# Mutating an antibody Fv against a helix-turn-helix regulator

The target is a helix-turn-helix transcriptional regulator from Actinomycetes.

Target sequence: MAVLRSQLGLSIKDLAGVAGVSERRAHAWLAGTGHPSPAAVARLDTAHRTFQQQLRERLTVLLRSRTRPVVLSVAGEDEVAQVAALAVVLELRGIPYRLQDTTTA

Starting Fv, numbered sequentially along each chain: VH: QVQLQQPGTELVNPGASLKMSCKTSGYTFTDYWIHWVKQTPGQGLEWIGAIYHDDDDTSYSQKFKGKATLTTDTSSSTAYMQLSSLTSEDSAVYYCARGDDDFMDYWGQGTSVTVSS VL: QIVLTQSPSSLAVSVGEKVTLSCKSSQSLFNKHLGQNGLAWYQQKSGRSPKLLLHWASTRESGVPDRFTGSGSGTDFTLTISSVKAEDLAVYYCQQGFNKPLTFGGGTKLEIK

Structure prediction before any mutation:
Amino acid sequence: MAVLRSQLGLSIKDLAGVAGVSERRAHAWLAGTGHPSPAAVARLDTAHRTFQQQLRERLTVLLRSRTRPVVLSVAGEDEVAQVAALAVVLELRGIPYRLQDTTTA
Amino acid sequence: QVQLQQPGTELVNPGASLKMSCKTSGYTFTDYWIHWVKQTPGQGLEWIGAIYHDDDDTSYSQKFKGKATLTTDTSSSTAYMQLSSLTSEDSAVYYCARGDDDFMDYWGQGTSVTVSS
Amino acid sequence: QIVLTQSPSSLAVSVGEKVTLSCKSSQSLFNKHLGQNGLAWYQQKSGRSPKLLLHWASTRESGVPDRFTGSGSGTDFTLTISSVKAEDLAVYYCQQGFNKPLTFGGGTKLEIK
């Protein structure tokens, strides 16, 4: 559970809302007590697939653009996970990039 | 088979309190919310609140805070709603329904409450 | 709170006709984490409890006929019945599950001529 939450960049509140459960239940999962129901698992899987699709769409746009350096904007905690994943791909391809935090502008 | 059973009718006096039941079967009670919905002719459907039992979590519409109190009994897989200080405006059909925190996939048949004049 | 406005308030159609019901939200219902809109459609026949037809705007519940389809995103949603049957006589409600308090539209009464 903690690995999935970190990969998707979800707050505990967002994890609970995605899974369709209370924050108290989500806290229990992260503390290692209790297990998600099949319905909660299905909702978490949907969120994981949505994250991967959004990542693929952003990568397509960034790779088709010729503008360098690529500017990766971070508008909140939930975008850090996507930005981190994008940065890894750009590093591996040797594409120059820089990070920009738009939450303080 | 998922079922939510509610009493059919309740006739009560103005100023009284009423505690109505929603007995569930056919699923794991602690995996889902129980929502409560009021229906009146002309006003349609109004969400009262919901309870996520195993965590003692409740959520209320602001309109119904102080009017409705949601509780559960896990050992009997039963949810309860208590309505206080009843007036003629509380005369309605009240549904319980199972779901996640957003939508309601199985509904009880409703309790018709009449507050006598 | 989020206001849902349904139109028309009522309509009468013949068996076999196509029907389109509208639900408009005062704010976007799109959940970026789920990639889904937080809208459901319910059918209520006279004397019965509501029945969930669709969740996430377009996902049909098990046992719901293919003639019921949902579409739309953000603030504008529709329920389409491609070929109305006599058994479709009901009131149809949309409901948002995006933010608490959960809210319902005023309903659309579908009558068969």

All structures and binding effects here are computational predictions, not measurements.

## Trial 1: heavy-chain Y52W, light-chain H33M/G35Q

Heavy-chain Y52 rests against target V21, S22 and R25. Light-chain H33 meets target L10, D14 and V18, while G35 grazes target T50. The predicted effect on binding is strongly unfavorable. No reliable pose emerges, so the loss cannot be traced to one mutation. The starting design remains the template.

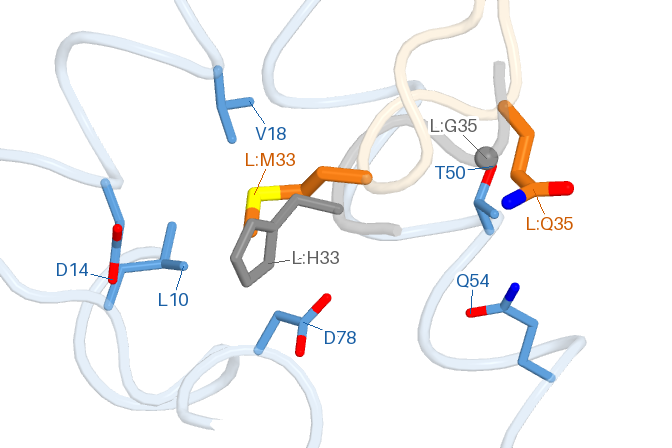
Light-chain H33M/G35Q near target L10, D14, V18 and T50, with old side chains gray, new ones orange and target residues blue. The close-ups each come from a single predicted structure, whose polar contacts are dashed; the text goes by what most predictions agree on, which may be fewer bonds.

## Trial 2: heavy-chain D102N, light-chain H33Y/E61D

Heavy-chain D102 forms a salt bridge with target R43. Light-chain H33 lies against target L10, D14 and V18, and E61 makes no steady contact. With these mutations, predicted binding is much poorer. The pose is unresolved. Neutralizing D102 may contribute, but it is not tested alone.

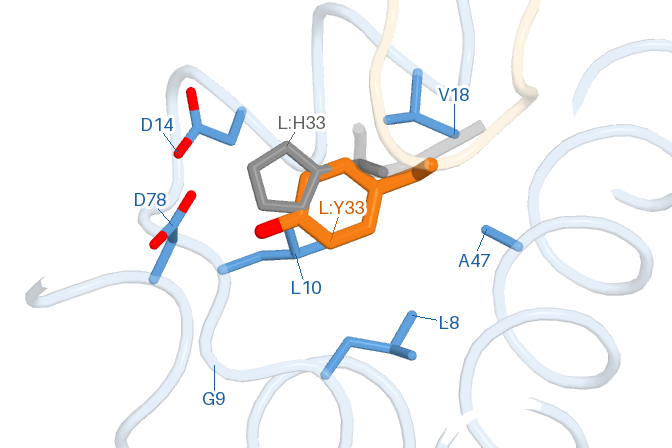
Light-chain H33Y near target L10, D14 and V18.

## Trial 3: heavy-chain D56R

D56, in CDR-H2, only brushes target R24. Per the model, D56R probably lowers affinity. Repulsion between the arginines is plausible, although no dependable pose confirms it.

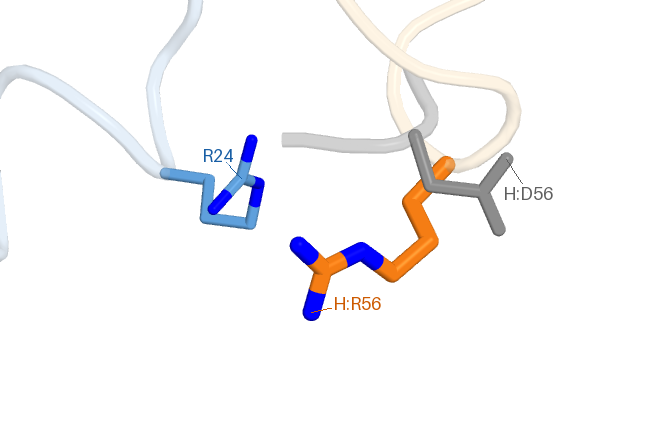
Heavy-chain D56R beside target R24.

## Trial 4: light-chain G35D

G35, in CDR-L1, sits just within reach of target T50. All told, the G35D variant is predicted to bind more weakly. Its placement is uncertain, but the loop may need glycine's small size or flexibility.

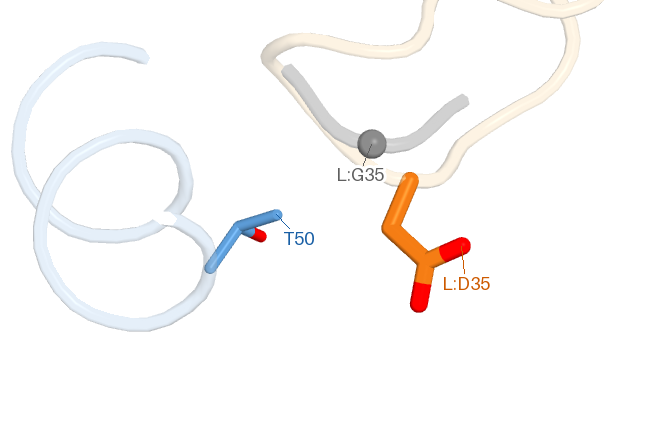
Light-chain G35D beside target T50.

## Trial 5: heavy-chain D55E

D55, in CDR-H2, hydrogen-bonds with target S22, R24 and R25, the last two through backbone atoms. After D55E, predicted affinity is about the same. E55 holds no steady contact, while light-chain L34 gains one with target R43. The D55 bonds therefore seem dispensable. The template is unchanged.

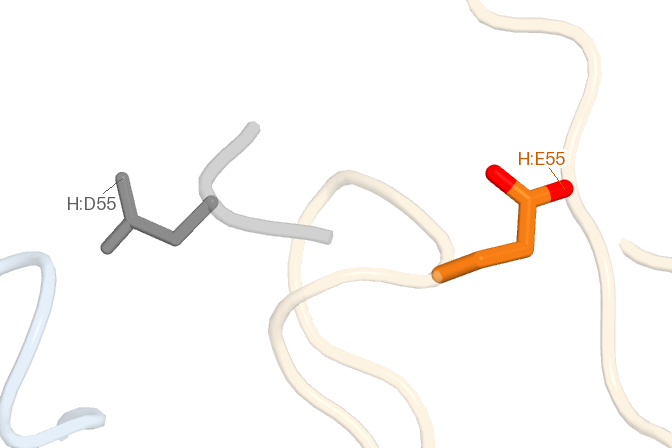
Heavy-chain D55E, with the old binder laid onto the new pose and no target residue close enough to draw.

## Trial 6: heavy-chain D57L

D57, also in CDR-H2, touches and hydrogen-bonds to target S22. The model flags D57L for a possible large loss of affinity and finds no convincing pose. Leucine's side chain cannot accept a hydrogen bond, which suggests that this site needs a polar partner.

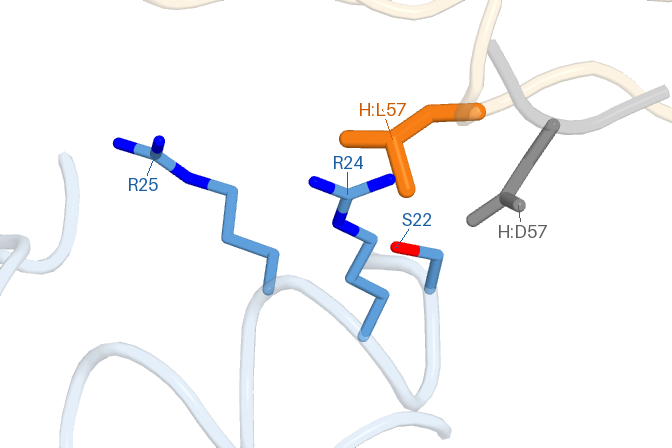
Heavy-chain D57L near target S22, R24 and R25.

## Trial 7: heavy-chain Y52F/D56R/D101I

Y52 leans on target V21, S22 and R25, D56 skims target R24, and D101, in CDR-H3, covers target G20. The computed verdict on binding is favorable, and this variant becomes the template.

F52 and I101 keep their predecessors' contacts, while R56 sits near the like-charged target R24. Since D56R alone was unfavorable, the gain probably comes from one or both of the other mutations, or from the combination. Isoleucine may cover a glycine more comfortably than a carboxylate, which is costly to strip of water.

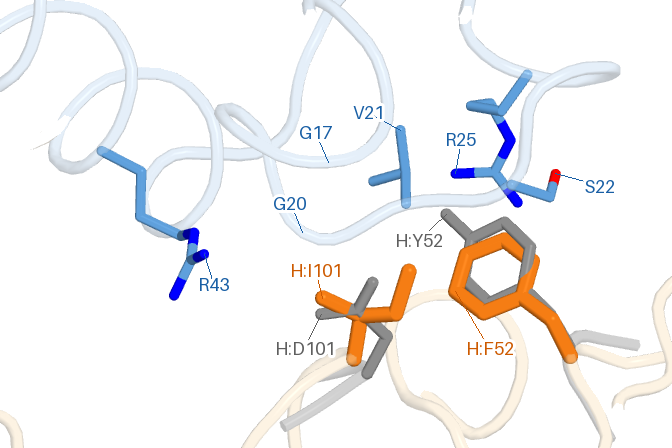
Heavy-chain Y52F/D101I near target G20, V21, S22 and R25.

## Trial 8: heavy-chain F52D/D54G, light-chain L34I

In the new template, heavy-chain F52 contacts target V21, S22 and R25, and D54 pairs with target R24. Light-chain L34 touches target R43, and its backbone hydrogen-bonds to target T50. If these mutations are made, binding is expected to be far poorer. No trustworthy pose results. Losing an aromatic ring and a salt bridge together could explain this, but their effects cannot be separated.

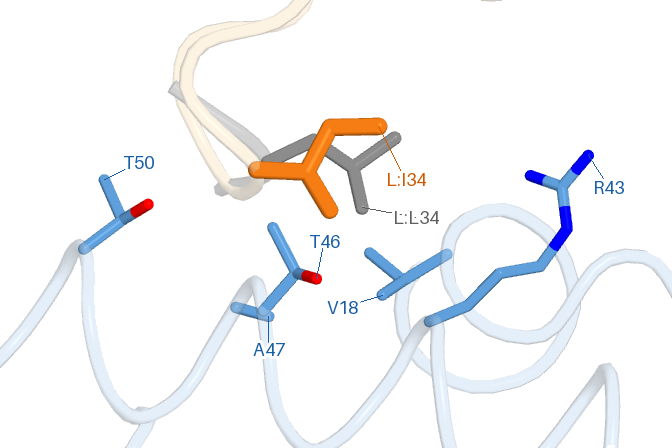
Light-chain L34I near target V18, R43 and T50.

## Trial 9: heavy-chain D102W

D102, in CDR-H3, pairs its charge with target R43. According to the model, D102W probably lowers affinity sharply. The complex cannot be placed with confidence. Tryptophan removes the charge and adds bulk, either of which could matter.

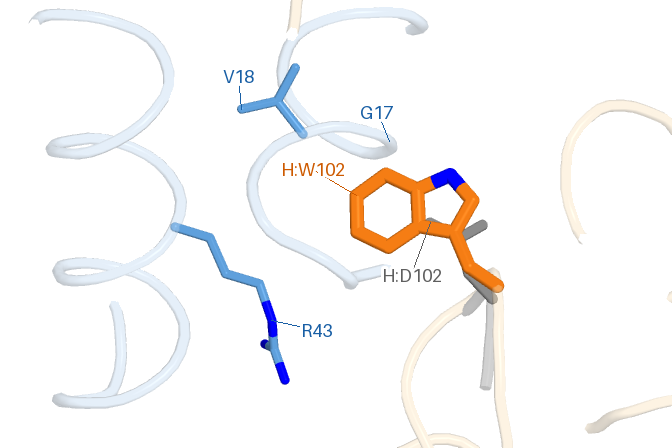
Heavy-chain D102W near target G17, V18 and R43.

## Trial 10: heavy-chain T30K

T30, in CDR-H1, hydrogen-bonds to target R25 through its backbone. Overall, the T30K variant is predicted to bind much as the template does. K30 has no lasting target contact, so the lost bond seems to contribute little. The mutation is not kept.

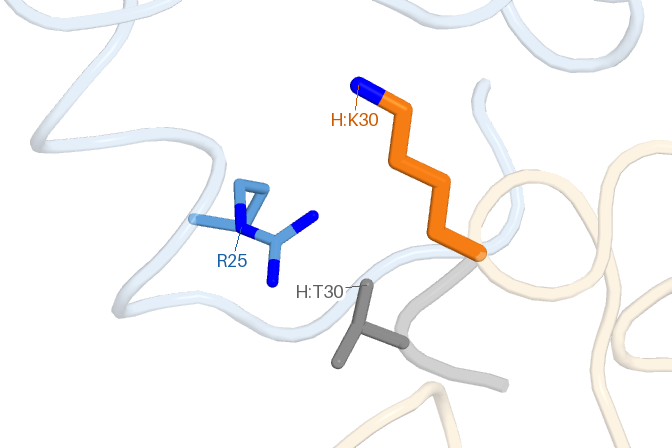
Heavy-chain T30K beside target R25.

## Trial 11: heavy-chain I101K, light-chain H33Q/L34E

Heavy-chain I101 covers target G20. Light-chain H33 meets target L10, D14 and V18, and L34 meets target R43 and T50. After these mutations, computed affinity is far lower, and the pose is undetermined. Replacing two nonpolar contact residues with charged ones may be costly, although the loss of H33 could also be responsible.

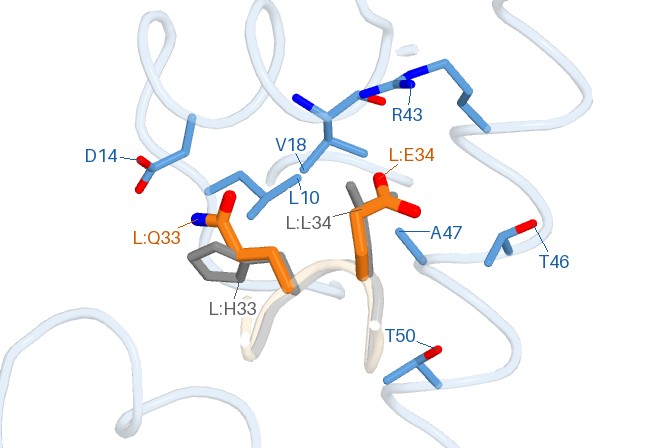
Light-chain H33Q/L34E, laid onto the earlier design's pose, near target L10, D14, V18, R43 and T50.

## Trial 12: heavy-chain D31Q/D102E, light-chain L34F

Heavy-chain D31 forms a salt bridge with target R25 and touches target S37, while D102 pairs with target R43. Light-chain L34 contacts target R43 and T50. The prediction flags this set as possibly making no difference to affinity, and the template stays.

Heavy-chain Q31 loses its contacts, but E102 preserves the salt bridge, suggesting that either acid can serve there. Light-chain F34 lies against target V18, R43 and T46, and the nearby K32 gains a hydrogen bond to the backbone of target D78.

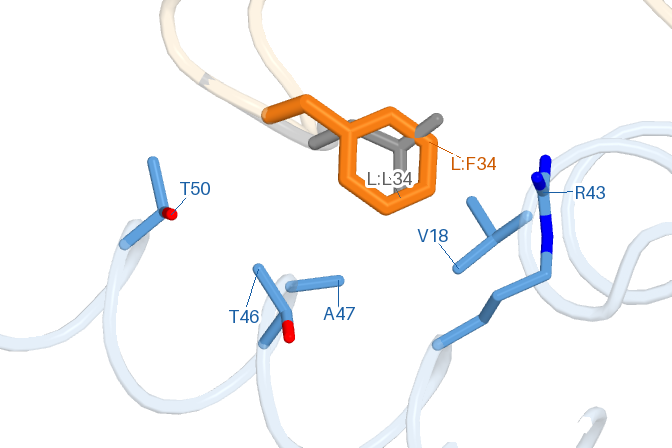
Light-chain L34F, from the combined variant, near target V18, R43 and T46.

## Trial 13: light-chain L34F

L34 touches target R43 and makes a backbone hydrogen bond to target T50. Evaluated alone, L34F has an unfavorable predicted effect on binding. The ring again reaches target V18, R43 and T46, but the T50 bond is absent, which may outweigh the added packing. One or both heavy-chain mutations apparently offset this cost in trial 12.

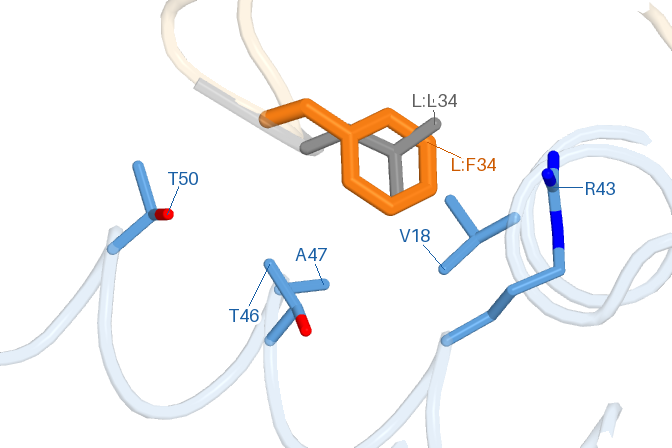
Light-chain L34F alone, near target V18, R43, T46 and T50.

## Trial 14: heavy-chain I101F

I101 sits against target G20. If I101F is made, predicted binding is comparable. F101 spreads across target G20, V21 and S22 and forms a backbone-to-backbone hydrogen bond with G20. Heavy-chain R56 and light-chain L34 also gain contacts. However, heavy-chain W33 loses its bond to target G20, D54 its salt bridge with target R24, and D57 its packing against target S22. Gains and losses appear to cancel, and the template keeps I101.

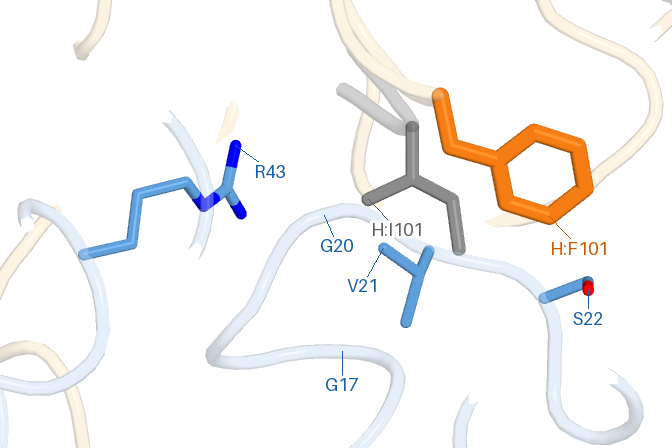
Heavy-chain I101F near target G20, V21 and S22.

## Trial 15: heavy-chain H53E

H53, in CDR-H2, makes only glancing contact with target R25. Per the model, H53E probably boosts affinity, and it joins the template. E53 forms a salt bridge with target R25, the likely source of the gain. Around target R24, heavy-chain R56 gains a backbone hydrogen bond while D54 loses its salt bridge.

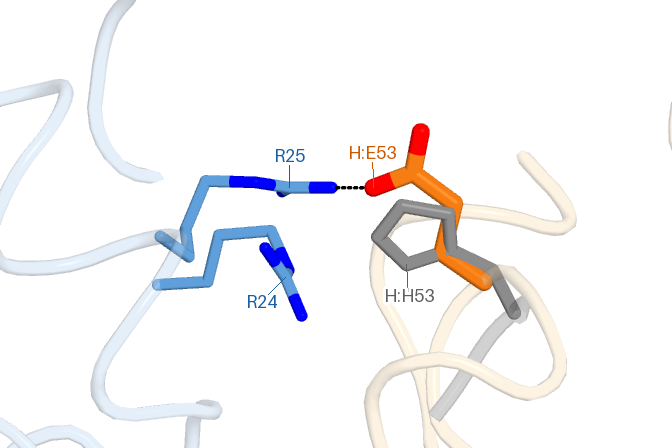
Heavy-chain H53E near target R24 and R25.

## Trial 16: heavy-chain D100M

D100, in CDR-H3, forms a salt bridge with target R43. All told, the D100M variant is predicted to bind more strongly, and the mutation is kept.

M100 nestles against target G20, A39 and R43, and heavy-chain I101 gains a backbone bond with G20. Heavy-chain D31 loses its salt bridge with target R25, and light-chain L34 its contact with R43. Because heavy-chain D102 still pairs with R43, a second acid is probably worth less than nonpolar packing.

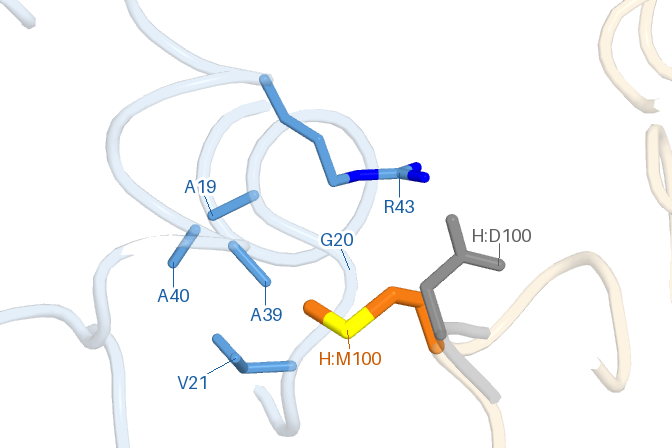
Heavy-chain D100M near target G20, A39 and R43.

## The resulting design

The best design carries heavy-chain Y52F/H53E/D56R/D100M/D101I and the original light chain. It is predicted to bind far better than the starting Fv, with moderate confidence in the modelled interface.

Final sequence: VH: QVQLQQPGTELVNPGASLKMSCKTSGYTFTDYWIHWVKQTPGQGLEWIGAIFEDDRDTSYSQKFKGKATLTTDTSSSTAYMQLSSLTSEDSAVYYCARGMIDFMDYWGQGTSVTVSS VL: QIVLTQSPSSLAVSVGEKVTLSCKSSQSLFNKHLGQNGLAWYQQKSGRSPKLLLHWASTRESGVPDRFTGSGSGTDFTLTISSVKAEDLAVYYCQQGFNKPLTFGGGTKLEIK

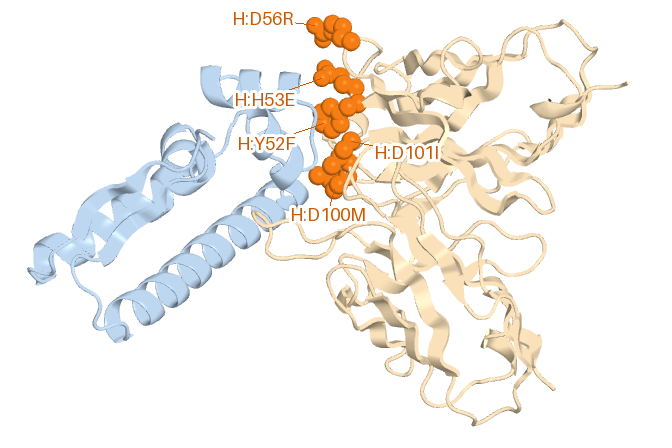
The final complex, with the target pale blue, the binder pale orange and the changed side chains as orange spheres.

## What this target wants from a binder

The predictions favor acids facing the target's arginines: heavy-chain E53 for R25, D102 or possibly glutamate for R43, and D57 for R24 and the adjacent S22. Over the target's G20–S22 loop and A39, they favor largely nonpolar side chains: heavy-chain W33, F52, M100 and I101.

They also support retaining CDR-L1, where light-chain K32 pairs with target D78, H33 meets target L10, D14 and V18, and L34 bonds to target T50 through its backbone. The evidence for K32 is only structural, and H33 was changed only in combinations.

The clearest changes to avoid are hydrophobic replacements of heavy-chain D57 or D102. Light-chain L34F, light-chain G35D and heavy-chain D56R are also disfavored on their own, although R56 is carried in the best design.